Substitutions in an antibody Fv against acylphosphatase

The target was acylphosphatase from Actinomycetes: MRAAEATITGRVQGVGYRFAAVRRARELGLRGWVRNARDGTVRALIIGDDSAVAQMLDWCSSGPPAALVANVHAVERHPSDYADVTDFDLLP

The starting Fv, numbered sequentially along its heavy chain (HC) and light chain (LC), was: VH: QVQLVQSGAEVKKPGASVKVSCKASGYTFTGHDINWMRQAPGQGLEWMGWIYPSDRDIKYADKFQGRVTFTLDTSISTAYMELSRLRSDDTAVYYCARGSSPRVPIKYWGQGTLVTVSS VL: DVVMTQSPLSLPVTLGQPASISCRSSQSLLNIVGDAYLHWYLQKPGQSPQLLIYKVSNRASGVPDRFSGSGSGTDFTLKISRVEAEDVGVYYCMQSTFDPYTFGQGTKLEIK

In silico complex, binder last:
Amino acid sequence: MRAAEATITGRVQGVGYRFAAVRRARELGLRGWVRNARDGTVRALIIGDDSAVAQMLDWCSSGPPAALVANVHAVERHPSDYADVTDFDLLP
Amino acid sequence: QVQLVQSGAEVKKPGASVKVSCKASGYTFTGHDINWMRQAPGQGLEWMGWIYPSDRDIKYADKFQGRVTFTLDTSISTAYMELSRLRSDDTAVYYCARGSSPRVPIKYWGQGTLVTVSS
Amino acid sequence: DVVMTQSPLSLPVTLGQPASISCRSSQSLLNIVGDAYLHWYLQKPGQSPQLLIYKVSNRASGVPDRFSGSGSGTDFTLKISRVEAEDVGVYYCMQSTFDPYTFGQGTKLEIK
Repeated sequence: MRAAEATITGRVQGVGYRFAAVRRARELGLRGWVRNARDGTVRALIIGDDSAVAQMLDWCSSGPPAALVANVHAVERHPSDYADVTDFDLLP
Repeated sequence: QVQLVQSGAEVKKPGASVKVSCKASGYTFTGHDINWMRQAPGQGLEWMGWIYPSDRDIKYADKFQGRVTFTLDTSISTAYMELSRLRSDDTAVYYCARGSSPRVPIKYWGQGTLVTVSS
Repeated sequence: DVVMTQSPLSLPVTLGQPASISCRSSQSLLNIVGDAYLHWYLQKPGQSPQLLIYKVSNRASGVPDRFSGSGSGTDFTLKISRVEAEDVGVYYCMQSTFDPYTFGQGTKLEIK
């Protein structure tokens, strides 16, 4: 069980990124959320099995076809802090 | 276990400012948003906005834009809400609350801080 | 702003009997992936609000299974299958699908 918070930089807002991220995360059985930040980045919390989290972070480096991802920076979080996060949420 | 402990009650005159503190413990402070709500005496709850400590991203409810400021001191795991140009209708109990993600769920609430604005 | 309207505003109930509280939003709370961010809180006398139900129907941890939530779009319901003395307080629905987050006016549950 692993929790990672990712900051995704590049041309990543307004390109369908968050919708695609929710679909991919749900395919992988992950919990968390994805949102647009005011600084133009996409932010995501990704919680689940270690291999599924790694696959999701790898997907984040590409994103949907319209995205141009420059960087994915991840910080580790404690999964026990997120027991009440039970789905993967699309946030504005 | 998660705890949010707020500063004590305040009495203010119209036109003044108030700064309410919210000290968090039992979790990684930077990994969760802090929401601010208020509740006027005998009234319902009103959301004021949130701050996310990791990147300091902020959303203020439009009603409070220009009068409210959220700040942090991450070295002591403390969030602050400052409300300026106080009016009598700002008399309320002010709450901080931790979410697990922005919007869902807001589960852990501070004990509330009564701010009374009277001449 | 999304207006949340609760009914009834006052709910006297006999111990052991069911109770039902309605919450209606002024617009659909569904987002583009089909989730609704409608939540229920209980504020017991002299206490801070406590989360009961999140995202329409999910019970928060530690909440008894006599509490259930349901609804869709604009119409939501909190049900208590058998009211206990500890259930006294004011119940709020709250939506967080749209900014600003908005609460219903509250439903005061009392024992007859």

Every structure and binding outcome here was predicted by computer, not measured.

Round 1. We began with HC D57S, and predicted affinity fell sharply against the starting baseline. In CDR-H2, the aspartate had formed salt bridges with target R35 and R38, whereas serine only grazed R35. HC D55 also lost its bridge to that arginine. New contacts, including a bridge from HC D33 to target R35, did not compensate, which suggested that this basic patch favored a negative charge at HC 57.

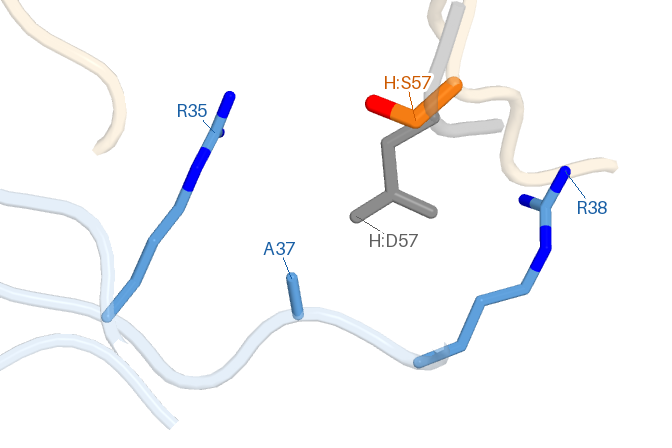
HC D57S near target R35, A37 and R38, with the old side chain in gray, the new one in orange and target residues in blue. In every panel, a dashed line is a polar contact in that particular model; the discussion ignores those that don't recur across predictions.

Round 2. HC D55E/LC K55H was predicted to weaken binding. The longer glutamate kept the salt bridge to target R43 but not to R35. In CDR-L2, histidine, shorter than lysine and mostly uncharged, gave up the bridges to target D87 and D89. Either loss of charge pairing could have been responsible.

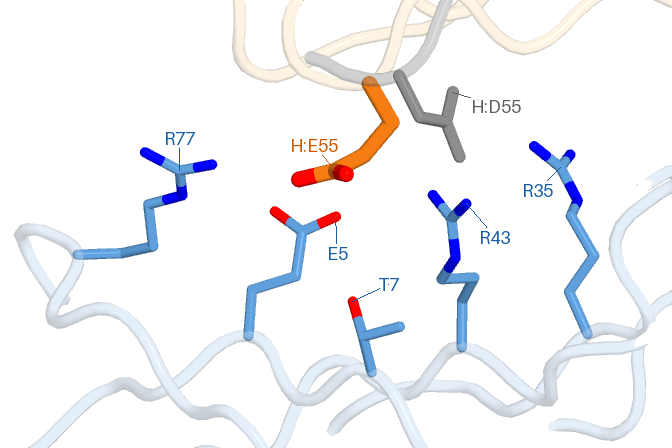
HC D55E with target E5, R35, R43 and R77.

Round 3. HC G31L, in CDR-H1, came out behind in the prediction. The glycine backbone had hydrogen-bonded to target Y82. Leucine lay against target D81 instead, and hydrogen bonds from HC T30 to target R77 and HC Y52 to target E5 disappeared. A bulky side chain probably disturbed how the loop sat.

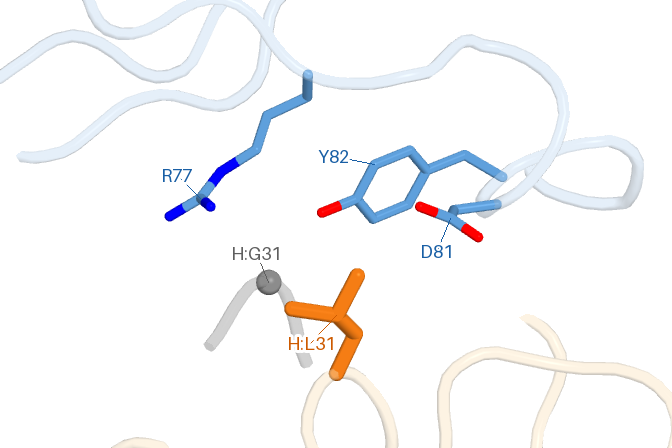
HC G31L beside target R77, D81 and Y82.

Round 4. With HC D55E/I58D, both in CDR-H2, predicted affinity fell. The new aspartate turned a glancing contact with target R38 into a salt bridge. The glutamate, however, again bridged target R43 without R35, and sat near the like charge of target E5, while HC S54 lost its hydrogen bond to target R77. The added charge pair was apparently not enough.

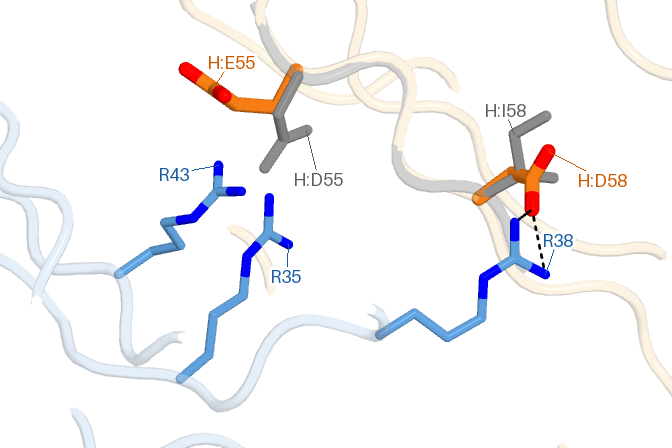
HC D55E/I58D with target R35, R38 and R43.

Round 5. Next came HC D57Q/S100L, which was predicted to be harmful. Glutamine rested on target A37 and hydrogen-bonded to the backbone of target R38, but a neutral amide could not keep the aspartate's salt bridges. In CDR-H3, leucine leaned on target D84, which serine had only brushed. The missing charge seemed the likelier cause, given round 1.

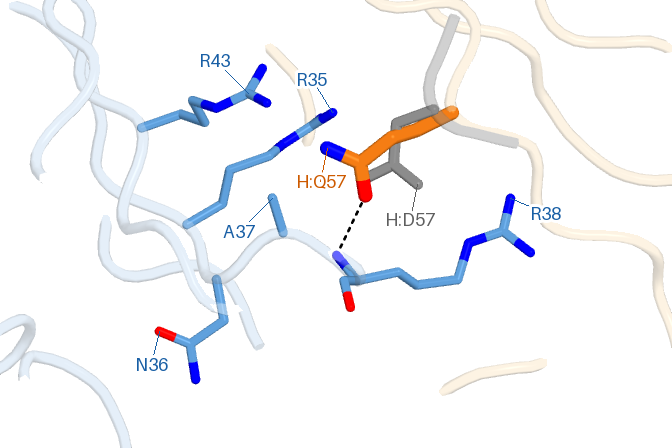
HC D57Q among target R35, A37, R38 and R43.

Round 6. HC W50Q lowered predicted affinity. This CDR-H2 tryptophan had hardly reached target R35, and glutamine made no lasting contact. The larger change was at nearby HC Y52, which lost its hold on target E5 and W33. The big ring may have been propping the tyrosine in place, a way for a residue to matter with little contact of its own.

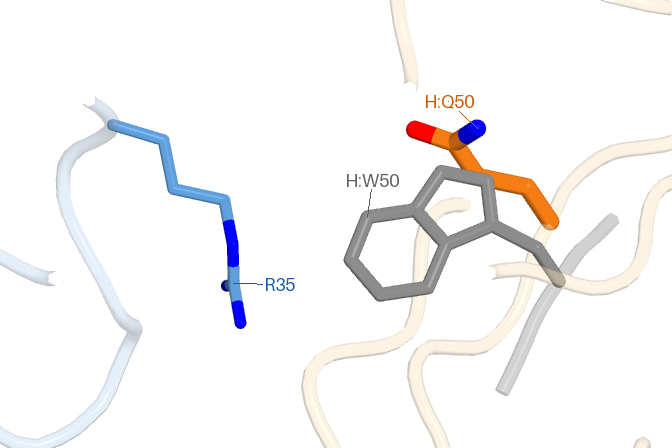
HC W50Q and target R35.

Round 7. The pair HC D57Y/LC Y54H finished behind the baseline in the prediction. Tyrosine at HC 57 still lay against target R38, but without the salt bridges. In the LC framework, histidine lost the hydrogen bond to target T86. Packing seemed a poor replacement for charge, though the two effects were not separated.

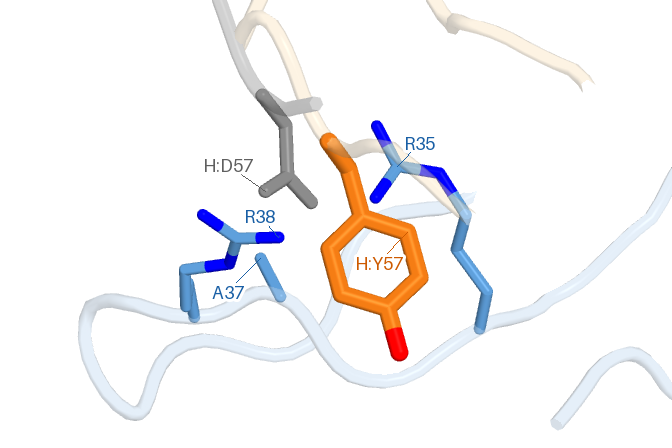
HC D57Y beside target R35, A37 and R38.

Round 8. HC S54A/LC D35N was predicted to be harmless, but brought no gain and was not kept. Alanine removed a hydrogen bond to target R77. In CDR-L1, asparagine surrendered a salt bridge to target R26, but also removed a negative charge near target D87 and D89 and hydrogen-bonded to the latter. Gains and losses may have cancelled.

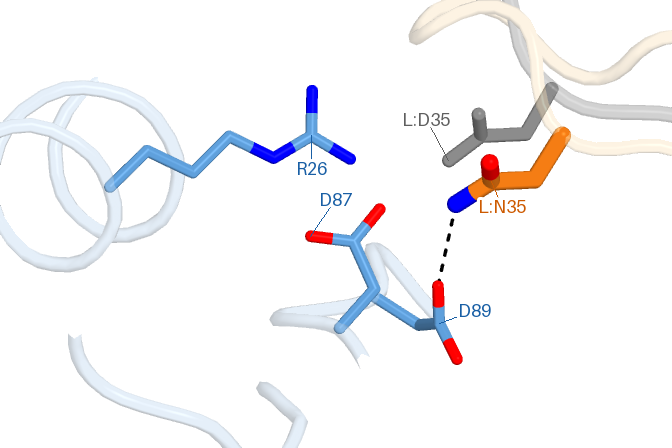
LC D35N with target R26, D87 and D89.

Round 9. Predicted affinity dropped with HC S100G/LC Y54V. Glycine, like the serine before it, only skimmed target D84 and V85, while valine lost the tyrosine's hydrogen bond to target T86. That bond had also gone in round 7, making it a plausible cause, although a more flexible CDR-H3 could have contributed.

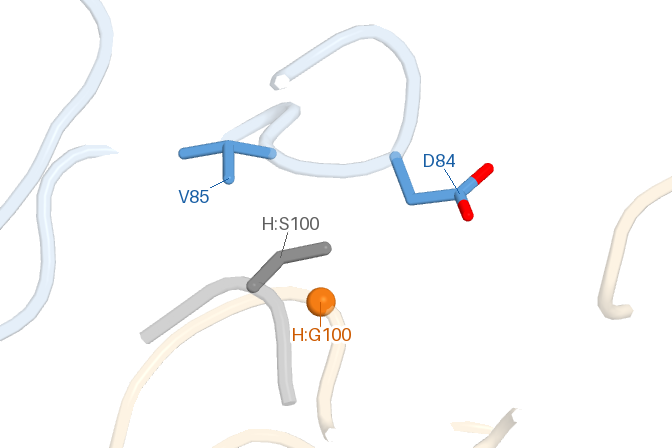
HC S100G near target D84 and V85.

Round 10. HC Y52E/S101F was expected to weaken binding. The tyrosine had hydrogen-bonded to target E5 and nestled against both it and target W33. Glutamate kept none of this, and might have been repelled by E5. In CDR-H3, phenylalanine met target V85 where serine had met W33, so both positions let go of the target's tryptophan.

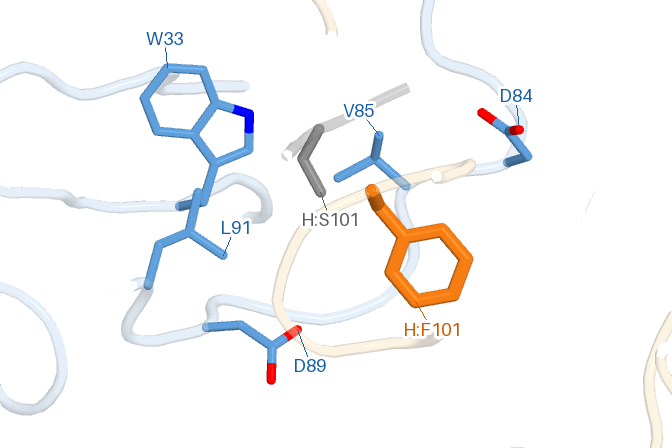
HC S101F among target W33, D84, V85, D89 and L91.

Round 11. For HC H32R/LC I32Y, the prediction was weaker binding. In CDR-H1, arginine kept the histidine's contact with target Y82, hydrogen-bonded to the target D81 backbone and formed a salt bridge with target D84. Yet HC T30, G31 and S54 lost their hydrogen bonds to target R77 or Y82. In CDR-L1, tyrosine retained target F19 but not L90. Together, the losses apparently outweighed the new bonds.

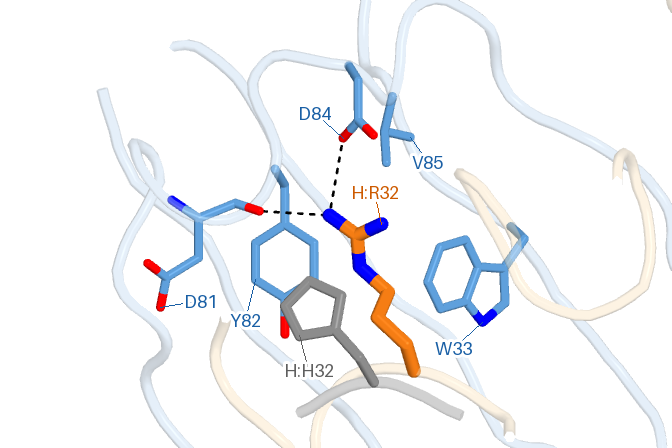
HC H32R with target D81, Y82 and D84.

Round 12. LC I32V/Y37A, both in CDR-L1, was predicted to do harm. Valine still reached target L90 but no longer F19, and alanine lost the tyrosine's hydrogen bond and packing with target D89. Trimming both side chains presumably left this surface less well covered.

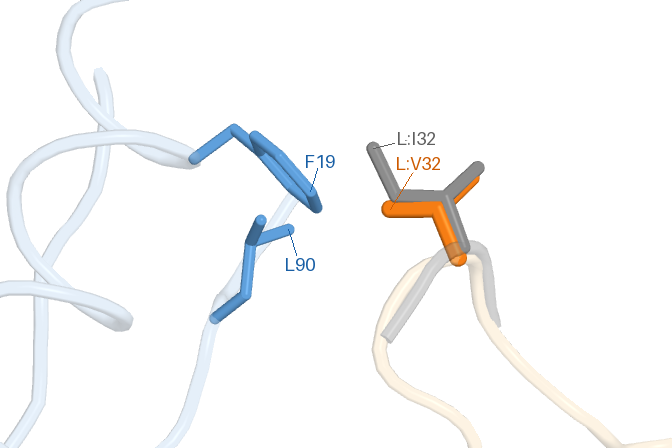
LC I32V beside target F19 and L90.

Round 13. With LC I32E/D99Y, predicted affinity rose, and this design became the baseline. Glutamate kept the contact with target L90 and gave up F19. In CDR-L3, the aspartate had lacked a stable partner, whereas tyrosine settled against target P92. Aromatic rings often pack well on proline, so this was a plausible source of the gain, but neither substitution was tried alone.

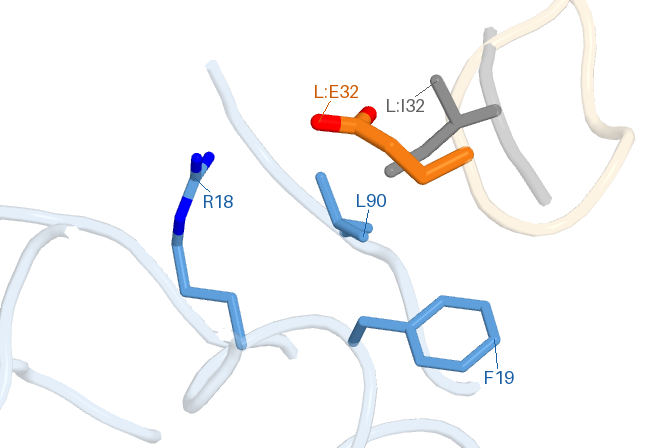
LC I32E near target R18, F19 and L90.

Round 14. HC S100F left predicted affinity about level, and the baseline stood. Serine had lightly touched target Y82, D84 and V85. Phenylalanine pressed against D84, while HC D57 lost a contact with target A37. A nonpolar ring probably had little to gain beside a carboxylate.

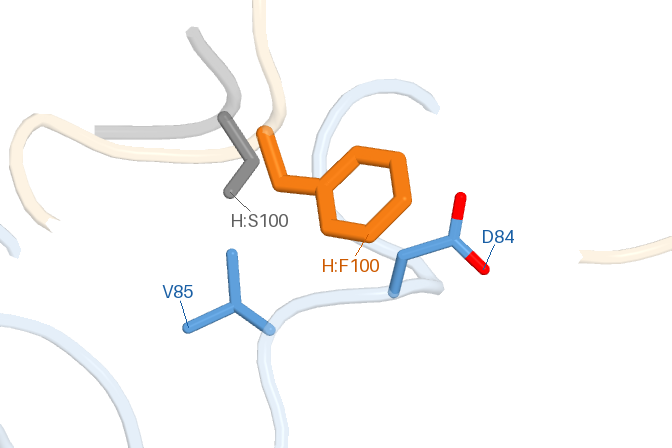
HC S100F with target D84 and V85.

Round 15. HC P102S was predicted to strengthen binding and was carried forward. This CDR-H3 proline had rested against target W33, R35 and L91. Serine contacted target V85 instead, and neighboring HC R103 gained packing with target W33. Removing proline's backbone constraint may have let the loop find a better fit.

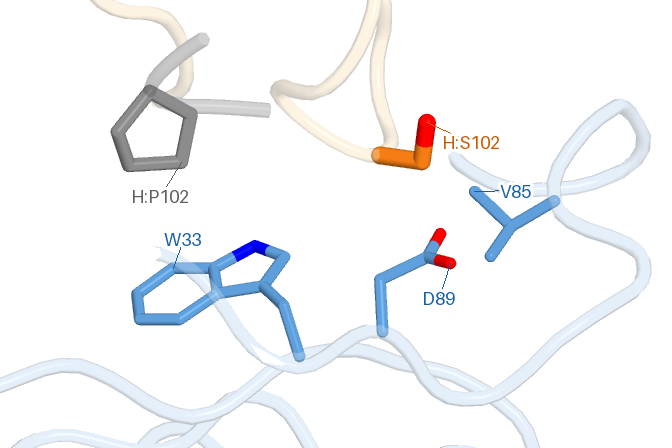
HC P102S with target W33, V85 and D89, the old binder laid onto the new pose.

Round 16. HC S101G/P105Y came out ahead in the prediction and joined the baseline. Serine had by then been hydrogen-bonding to target D84; glycine used its backbone to bond with both target W33 and D84. Tyrosine only brushed D84, where proline had made no persistent contact. A closer backbone approach could explain the gain, but either substitution might have reshaped CDR-H3.

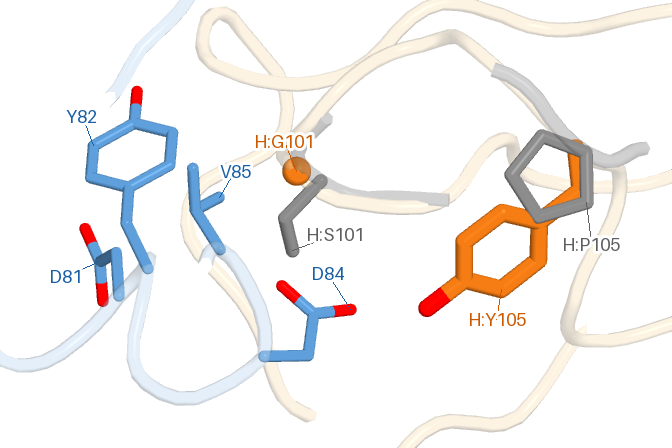
HC S101G/P105Y among target D81, Y82, D84 and V85.

Round 17. HC K107L made little difference to predicted binding and was not adopted. Leucine lost this CDR-H3 lysine's salt bridge to target D84. Elsewhere, HC T30 gained a hydrogen bond to target R77, and HC D55 no longer sat near the like charge of target E5. The bridge may have been worth little, or these shifts offset its loss.

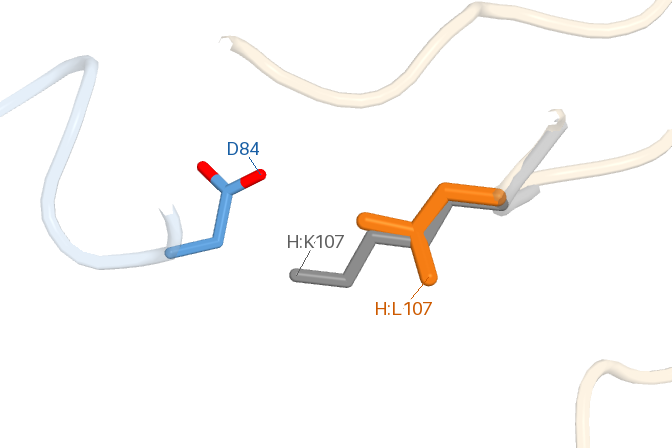
HC K107L and target D84.

Round 18. HC D55W/LC Y37N was predicted to be harmless but no better, so the baseline stayed. Tryptophan exchanged salt bridges to target R35 and R43 for packing against target T7 and R43, and removed a like charge near target E5. Asparagine lost the tyrosine's hydrogen bonds to target D89 and L90, while LC Y99 gained one to the target P92 backbone. One substitution could have masked the other's effect.

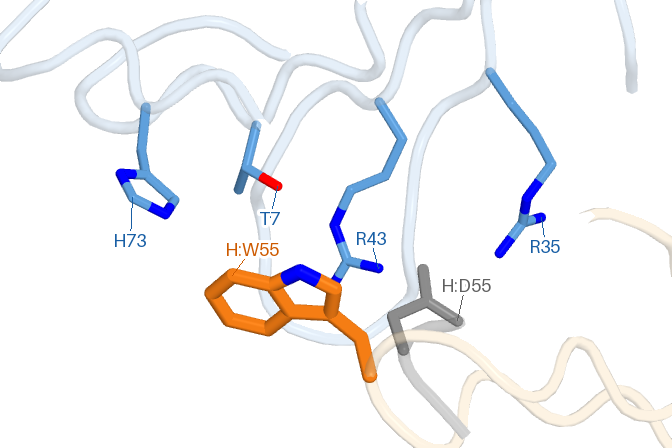
HC D55W with target T7, R35, R43 and H73.

The best design carried HC S101G/P102S/P105Y and LC I32E/D99Y: VH: QVQLVQSGAEVKKPGASVKVSCKASGYTFTGHDINWMRQAPGQGLEWMGWIYPSDRDIKYADKFQGRVTFTLDTSISTAYMELSRLRSDDTAVYYCARGSGSRVYIKYWGQGTLVTVSS VL: DVVMTQSPLSLPVTLGQPASISCRSSQSLLNEVGDAYLHWYLQKPGQSPQLLIYKVSNRASGVPDRFSGSGSGTDFTLKISRVEAEDVGVYYCMQSTFYPYTFGQGTKLEIK

It came out far ahead of the start in the prediction, with a confidently modelled interface.

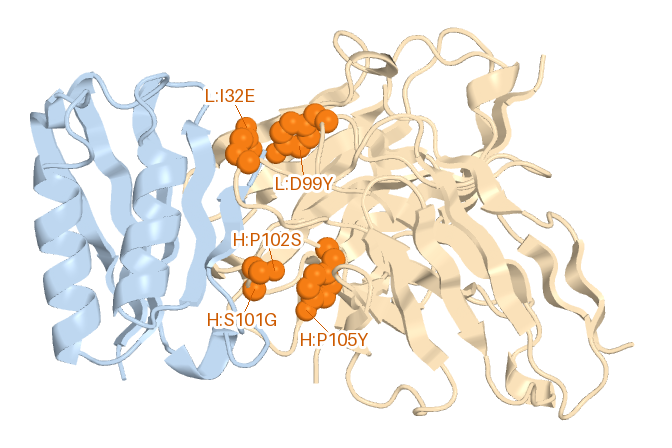
The whole final complex, with the target in pale blue, the binder in pale orange and side chains that differ from the start as orange spheres.

So what did this target want from a binder? The predictions favored aspartate at HC 57, facing the basic patch around target R35, and aromatic rings at HC 50 and 52, with the tyrosine against target E5 and W33. They favored small residues where loops met the target: glycine at HC 31 by target Y82, serine at HC 102 by target V85, and glycine at HC 101 by target W33 and D84, this last tested only alongside HC Y105.

On the LC, they favored tyrosine at 99, against target P92, together with glutamate at 32. The best design also kept nonpolar LC V33 on target F19, V22 and L90, positive LC K55 by target D87 and D89, and LC Y37 hydrogen-bonded to target D89 and L90, though none of these was tested alone.

The predictions argued against removing the charge at HC 57, adding bulk at HC 31 or dropping the ring at HC 50. Less certainly, since the evidence came from pairs, they disfavored glutamate at HC 55 and replacing LC Y54. Extra bulk at HC 100 brought no predicted benefit, and a new salt bridge did not pay when established contacts were lost along the way.